# Designing an antibody Fv against a Deinococcus CheW domain protein

The target is a CheW domain protein from Deinococcus, possibly a single domain of it: MAERLLLFRYKGEVLGLPAPLSREVIELDQVAPLPGSRGGLAGLVAASGQARPLLDLHRLAGLPRHQASLGLVAQVGEELLVFPMDEVVGNLTAEETLTTSEMISAPQDTGDYRLDFKVRVINPGVLSSTLQARLTPV

The starting Fv, with its heavy (H:) and light (L:) chains each numbered sequentially, is: VH: EVQLQQSGAELARPGASVKLSCKASGYTFTDYSIQWVKQRPGQGLEWIGAIDPYFDFTRYIQNFKGKATLTADKSSSTAYMQLSSLASEDSAVYYCARSLSFSSPRGLMYWGQGTSVTVSS VL: DIVMTQSPASLSMAIGEKVTIRCITSTDVGDYLNWYQQKPGEPPKLLISEASKLAPGVPSRFSSSGYGTDFVFTIENMLSEDVADYYCLQYRNNRATFGGGTKLEIK

Co-folded model of the target and the binder:
């Protein structure tokens, strides 16, 4: 089964998120800080009428520290979360499903001749479980 | 062959609305974004915004928020721009152009022929 | 937002002369800068992308250089067919801004 990915850039990296999870693109003008950096969150941003968690991709997946200008609002599990990003670079219908058992994969070839970059695929289930484990109160 | 065919010239009164169309052919419509650009007579180019027809994501430069509304119809491979509350400064040629990136007009190589909008009393 | 200063606003050159047009951005746009040519009654035509990459089918007498905030566009050996308006476009940070344009005429 072919699966459509939304492709977005975060510093030198391109990430792919399953298209059905994507909701909107917002500007990251005002980020309310959280005490500490617990659970892989960078702060809170206004999206879809509520404060939504902005992910810290450096703490979650070892990606470079980076202040992005945009946010991708996505449904991950039962929560709306915000991925920091610099731009939406396209979308991809993979003939073979690009998949990973990791939260975010190593860079993979896309198989699309129009694209001159590799993609790190996001596993939303692993991401959801990781965030729940890191955000659980003591 | 990639083509963007824009609708014909519009003559409108102040305060009215017009809806411009941009019909795409020669490629898969949902694989690319459509960017919109304004050019007033004797003036330079001004970027308005973009739509990604697969996700229905839109972006606008601040000056066009509330003025322009971008939509797309996947079944007809057509992008639309509605201009509301028309005034004399809205008299311009409006172009659509194709881009791979929704958030960035990288390379804007394929342009429509433009639609002239004239607002007069 | 980003201010684009394109100079000169108009330029008269003789055939065979070198044309130089400058584009200054108020913030660092890296190499996210394009150059366009526009002739009357036509849509803009992409000449150069990513600050220096010549678009397909564009003659090599066109070139551009720069990075960050200061960009220079050059036409070697101007021809009569080069009479047009020229625009820079920055597209970093998901905001697209055109320069004010340069009208190029034959002297």

All structures here are computer models, and every effect on binding is predicted from them rather than measured.

## The first and second heavy-chain loops

The variant H:D31->R is predicted to be severely damaging relative to the starting design. H:D31, in CDR-H1, forms a salt bridge with target R4 and rests against target R114. Arginine removes the negative partner of R4 and brings a positive charge close to both target arginines. No reliable pose emerges for the variant, so repulsion is an inference from the original contacts. The starting sequence remains the working design.

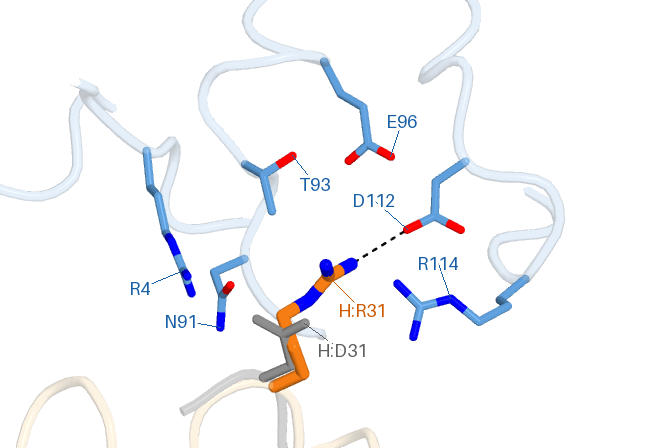
The edit H:D31->R near target R4, N91 and R114, with the old side chain in gray, the new one in orange and target residues in blue. Each close-up shows one of several predicted models, with close polar atoms joined by dashes; only those that persist from model to model count as bonds in the text.

With H:F57->K, the Fv is expected to be a much weaker binder. The ring of H:F57, in CDR-H2, lies against target L6 and the strand formed by R23, E24 and V25. Lysine might seem a good partner for E24, but it gives up a broad nonpolar face that can cover L6 and V25, and its charge is costly to bury. The modelled placement of the variant is uncertain, and the edit is dropped.

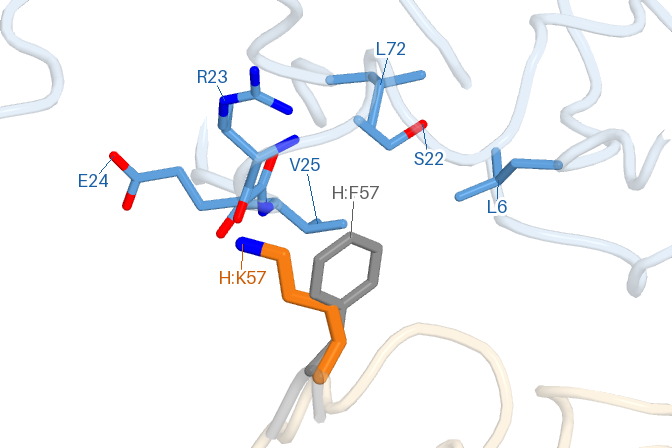
H:F57->K laid onto the working design's pose, beside target L6, R23, E24 and V25.

H:Y54->Q, in the same loop, is predicted to be damaging. H:Y54 packs against target R4 and A19. An aromatic ring suits both the flat end of an arginine and the methyl group of an alanine, whereas glutamine is smaller, more polar and more flexible. Lost packing is a plausible cause, although the variant has no dependable pose in which to check it. Tyrosine stays.

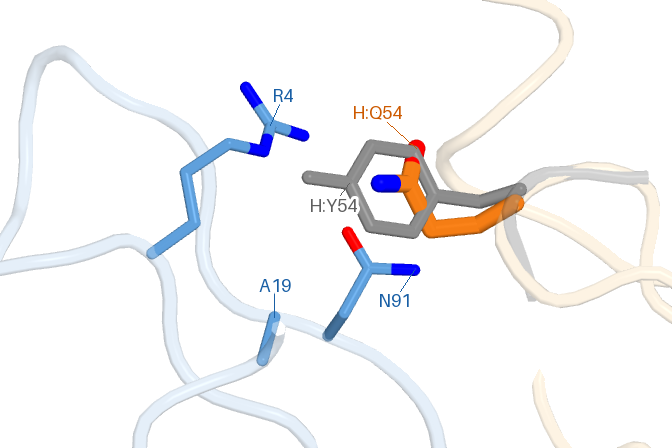
H:Y54->Q with target R4, A19 and N91.

## The third loop of each chain

The paired CDR-H3 edits H:L100->F/H:S103->R are predicted to be strongly damaging. H:L100 only grazes target V89, G90, R114 and L115. H:S103 sits closer, packing against target E87 and V88 and hydrogen bonding to the V88 backbone. Both replacements add bulk, which may crowd a loop that already lies near the target's main chain. The model cannot place the variant with confidence, and neither edit can be blamed alone. Both are discarded.

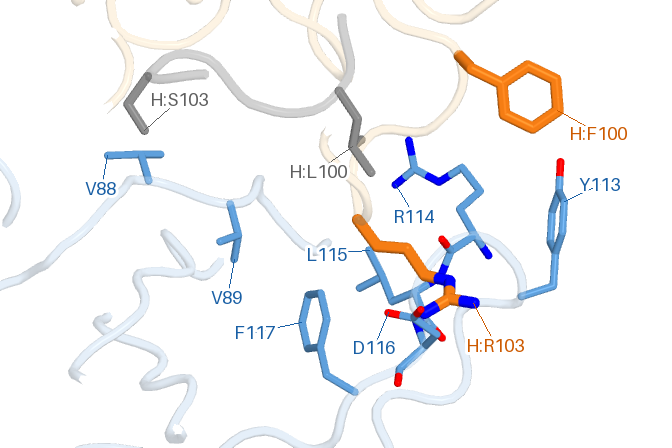
H:L100->F/H:S103->R superimposed on the working design's pose, near target V88, V89, R114 and L115.

L:R92->K is predicted to be tolerated, with essentially no change in binding. Neither arginine nor lysine makes a lasting contact with the target from this CDR-L3 position, and the positive charge is conserved. With nothing gained, the working design keeps its arginine.

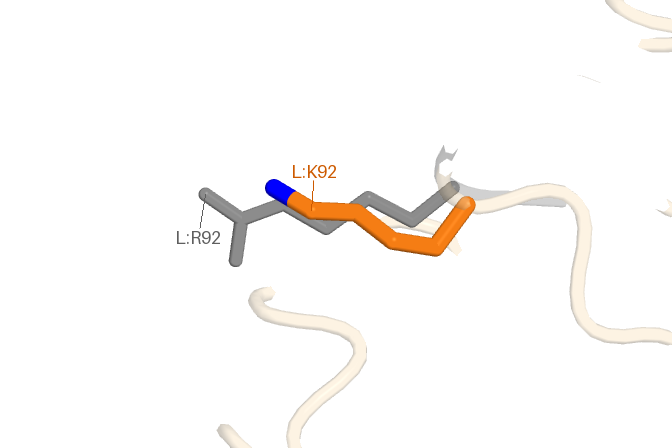
L:R92->K, with no target residue close enough to be drawn.

## Around target V88, R4 and V25

H:D52->F is predicted to be advantageous. The aspartate, in CDR-H2, only brushes target N91, while the phenylalanine packs against target V88. A charged group with no salt-bridge partner on the target thus gives way to a ring that covers a nonpolar strand residue, a likely source of the gain.

The pose also shifts. H:F102 gains packing against target N91, L92 and L115, while H:T30 loses its backbone hydrogen bond to target R4, H:F55 leaves target A19 and H:F57 leaves target L6. The benefit may therefore come partly from the new seating of the whole Fv. This variant becomes the working design.

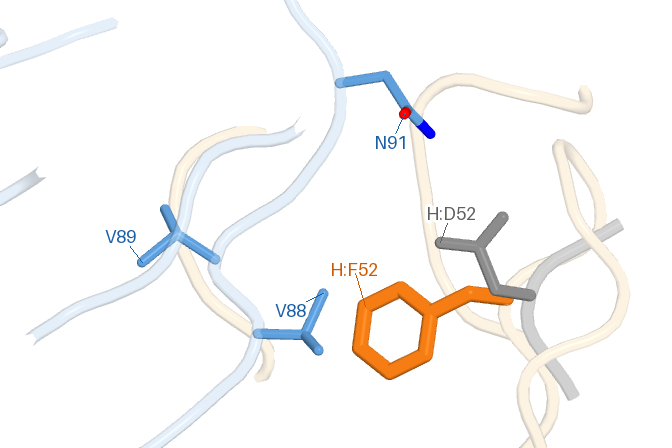
H:D52->F beside target V88, V89 and N91.

On this new background, H:D31->R is again predicted to be severely damaging. The salt bridge from H:D31 to target R4 has survived the shift, so the edit still replaces an attractive charge pair with like charges. Once more the variant has no trustworthy pose, and it is set aside.

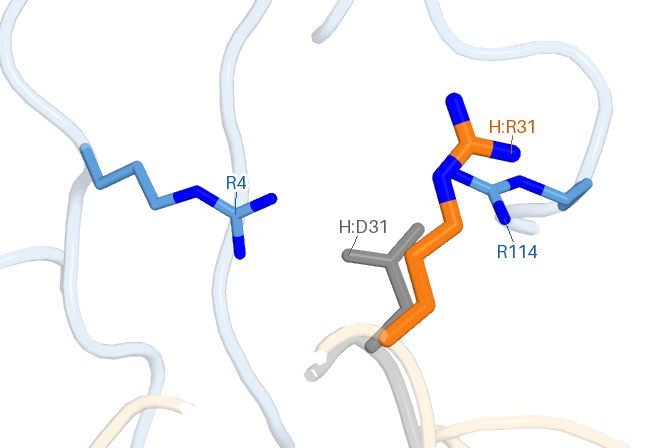
H:D31->R overlaid on the working design's pose, with target R4 and R114.

The variant H:D31->S is expected to be a far weaker binder than the working design. Serine makes only glancing contact with target R4, G90 and N91, and the salt bridge is gone. A new hydrogen bond from H:T30 to R4 and new packing of H:F102 against target L7 do not compensate. Because serine adds neither bulk nor positive charge, the comparison with arginine suggests that losing the carboxylate is costly in itself. H:D31 is retained.

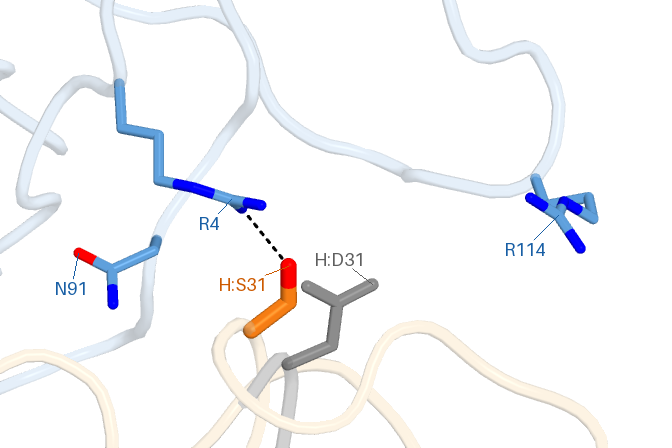
H:D31->S with target R4, N91 and R114.

H:F57->M is predicted to be highly damaging. In the working design, H:F57 packs against target V25. Methionine preserves nonpolar character, yet the variant yields no convincing pose. Taken with the lysine result, this suggests that the position needs the breadth and rigidity of a ring, which neither flexible chain supplies. Phenylalanine stays in place.

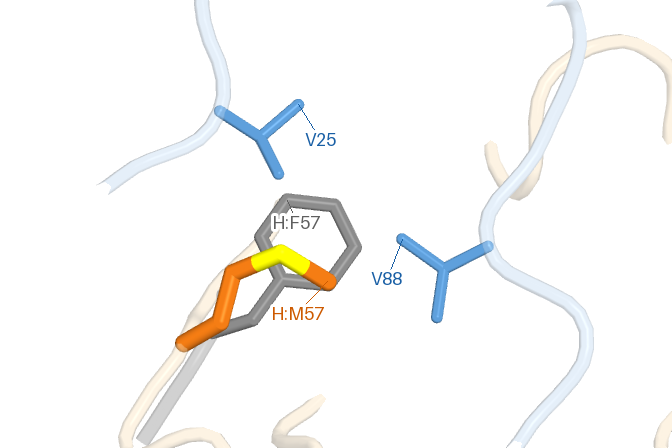
H:F57->M laid onto the working design's pose, near target V25 and V88.

## CDR-H3, CDR-H2 and their neighbours

Together, H:F102->L/H:S104->P are predicted to be advantageous. H:F102 packs against target N91, L92 and L115, and of these the leucine keeps only L115. H:S104 lightly touches target E87 and V89, and the proline just as lightly touches target R9 and D116. Elsewhere in CDR-H3, H:R106 is no longer close to the like charge of target R9.

Direct packing does not explain the gain. Relief of that repulsion may contribute, and proline may stiffen the loop in a useful shape, but the two edits cannot be judged separately. Both join H:F52 in the working design.

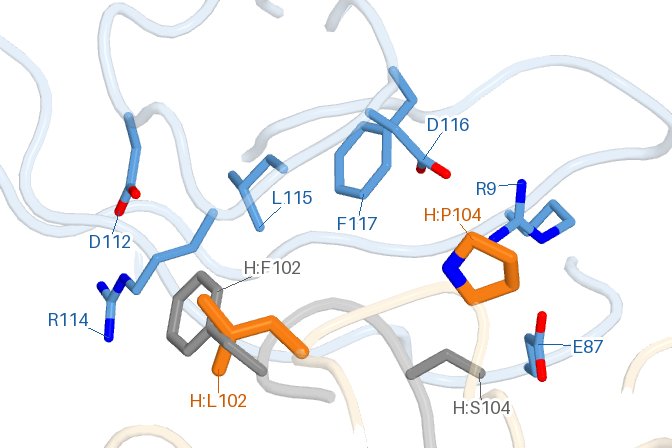
H:F102->L/H:S104->P with target R9, E87, L115, D116 and F117.

The combination H:Y54->E/L:N94->R is expected to give a weaker binder. H:Y54 packs against target R4, A19 and N91, and glutamate trades this for a salt bridge with R4. In CDR-L3, L:N94 packs against target E87 and V88 and hydrogen bonds to the V88 backbone, whereas arginine packs against target L70 instead.

The pose moves, bringing H:D31 onto target N91, H:F52 onto target L6 and H:F55 onto target R23. It loses the salt bridge from H:D31 to target R114, the packing of H:L102 on target L115 and a hydrogen bond from L:Y32 to target E87. A new salt bridge evidently does not guarantee a better interface, although the cost cannot be assigned to either edit. Neither is kept.

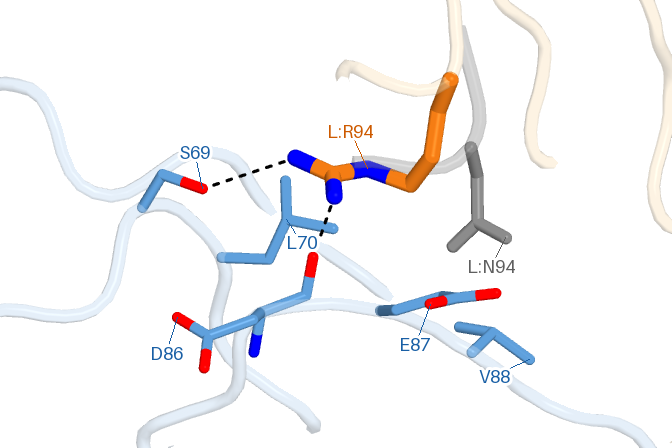
L:N94->R near target L70, D86, E87 and V88.

H:Y54->F is predicted to be tolerated, leaving binding about where it is. Phenylalanine keeps the packing against target A19 but not that against target R4 and N91. The pose shifts with the same gains for H:D31, H:F52 and H:F55 as in the previous variant. The links from H:D31 to target R114 and from L:Y32 to target E87 again disappear, as does a salt bridge from H:R106 to target D116.

Both variants that remove the ring at H:54 fare worse, one of them with a second edit, while removing only the hydroxyl is neutral. The ring therefore seems to be the important part. The working design keeps tyrosine.

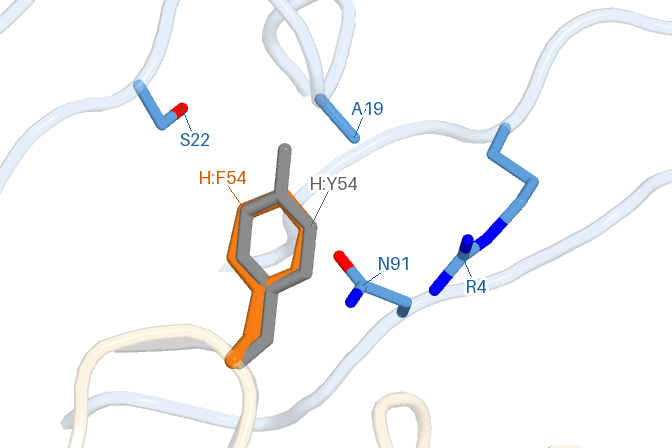
H:Y54->F beside target R4, A19, S22 and N91, with the old binder laid onto the new pose.

For H:S101->G, the prediction is a tolerated edit with no clear effect. This CDR-H3 serine hydrogen bonds to the backbone of target V88 in the starting design, but it has no steady target contact in the working design, and neither does glycine. H:S103 loses packing against target F117 and L:N93 against target L70, apparently at little net cost. The edit is not carried forward.

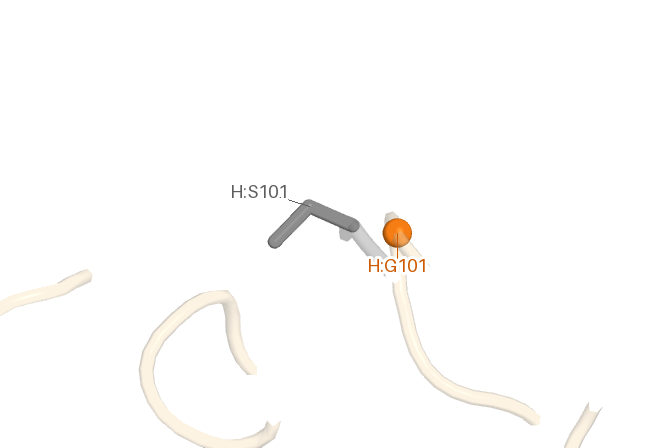
H:S101->G, with no target residue near enough to be shown.

H:F55->L is expected to make a stronger binder. The CDR-H2 phenylalanine packs against target L6 and N91, while leucine keeps L6 and reaches target S22 and R23. As the pose adjusts, H:Y54 gains packing against L6 and a hydrogen bond to the backbone of target A19, and H:D31 settles against N91. H:D31 gives up its salt bridge to target R114, and L:Y32 loses its hydrogen bond and packing with target E87.

A smaller, branched side chain plausibly lets this loop fit more closely around L6 while keeping it covered. The variant becomes the working design.

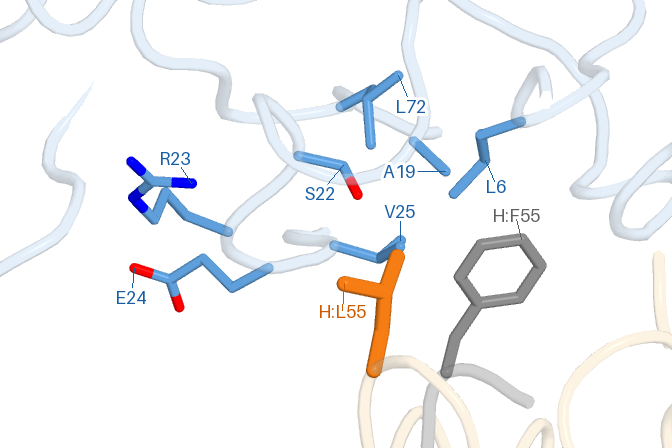
H:F55->L among target L6, A19, S22 and R23.

The pair H:F52->R/H:S103->G is predicted to be severely damaging. H:F52 lies against target V88 and G90, a surface with no negative side chain to receive an arginine. H:S103 now hydrogen bonds to both the backbone and the side chain of target D116 and packs against target F117. Glycine removes the serine hydroxyl and makes the loop more flexible. Either change could be costly, and the variant has no reliable pose to help tell them apart. The working design is unchanged.

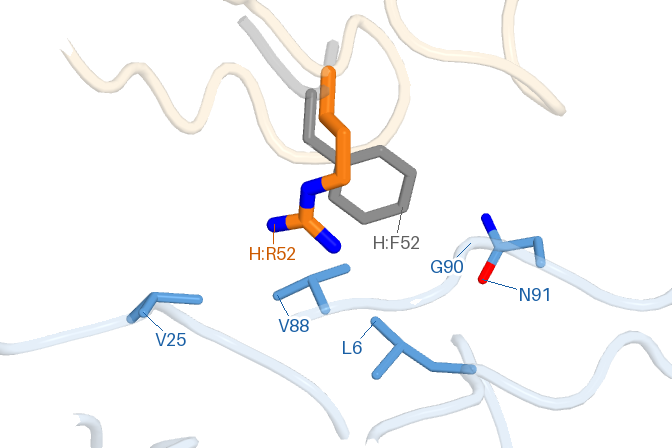
H:F52->R superimposed on the working design's pose, near target L6, V25, V88, G90 and N91.

## The assembled interface

The best design carries H:D52->F/H:F55->L/H:F102->L/H:S104->P. It is expected to be a much stronger binder than the starting Fv, and its interface is modelled with confidence.

Its sequence is: VH: EVQLQQSGAELARPGASVKLSCKASGYTFTDYSIQWVKQRPGQGLEWIGAIFPYLDFTRYIQNFKGKATLTADKSSSTAYMQLSSLASEDSAVYYCARSLSLSPPRGLMYWGQGTSVTVSS VL: DIVMTQSPASLSMAIGEKVTIRCITSTDVGDYLNWYQQKPGEPPKLLISEASKLAPGVPSRFSSSGYGTDFVFTIENMLSEDVADYYCLQYRNNRATFGGGTKLEIK

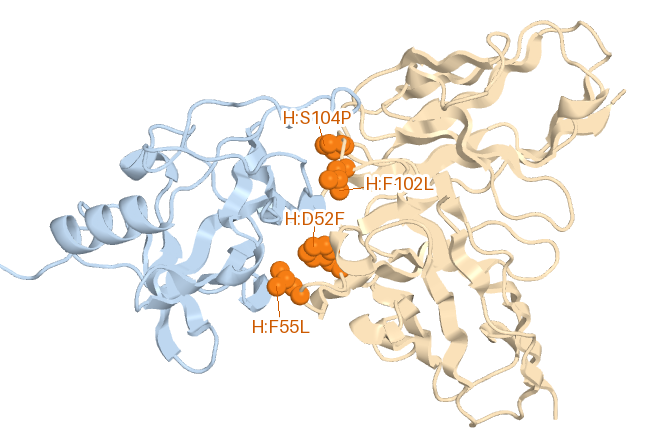
The whole final complex, with the target in pale blue, the binder in pale orange and side chains that differ from the start as orange spheres.

The predictions favor a binder that covers the target's nonpolar strand residues and meets the surrounding charges with opposite ones. CDR-H2 supplies much of the cover, with phenylalanine at H:52 against target V88 and G90, an aromatic ring at H:54 against L6, A19 and N91, leucine at H:55 against L6, S22 and R23, and phenylalanine at H:57 against V25, L70 and V88. The best-supported charge requirement is the aspartate at H:31, paired with target R4.

In CDR-H3, the favored arrangement has H:L102 against target V89, L92 and F117, H:P104 against F117, and the small, polar H:S103 hydrogen bonding to D116, though these positions are only ever edited in pairs. Salt bridges join H:R106 to target E87, L:R95 to target E27 and L:K53 to target D116, and L:N94 hydrogen bonds to the backbone of target D86. Their individual worth is untested, as is the cost of the like charge that L:E50 places near D116.

The predictions argue against removing or reversing the charge at H:31 and against replacing the rings at H:54 and H:57 with flexible chains. With less certainty, they also disfavor arginine at H:52 and added bulk at H:100 and H:103. Conservative edits at positions with no steady target contact, such as L:92 and H:101, offer little.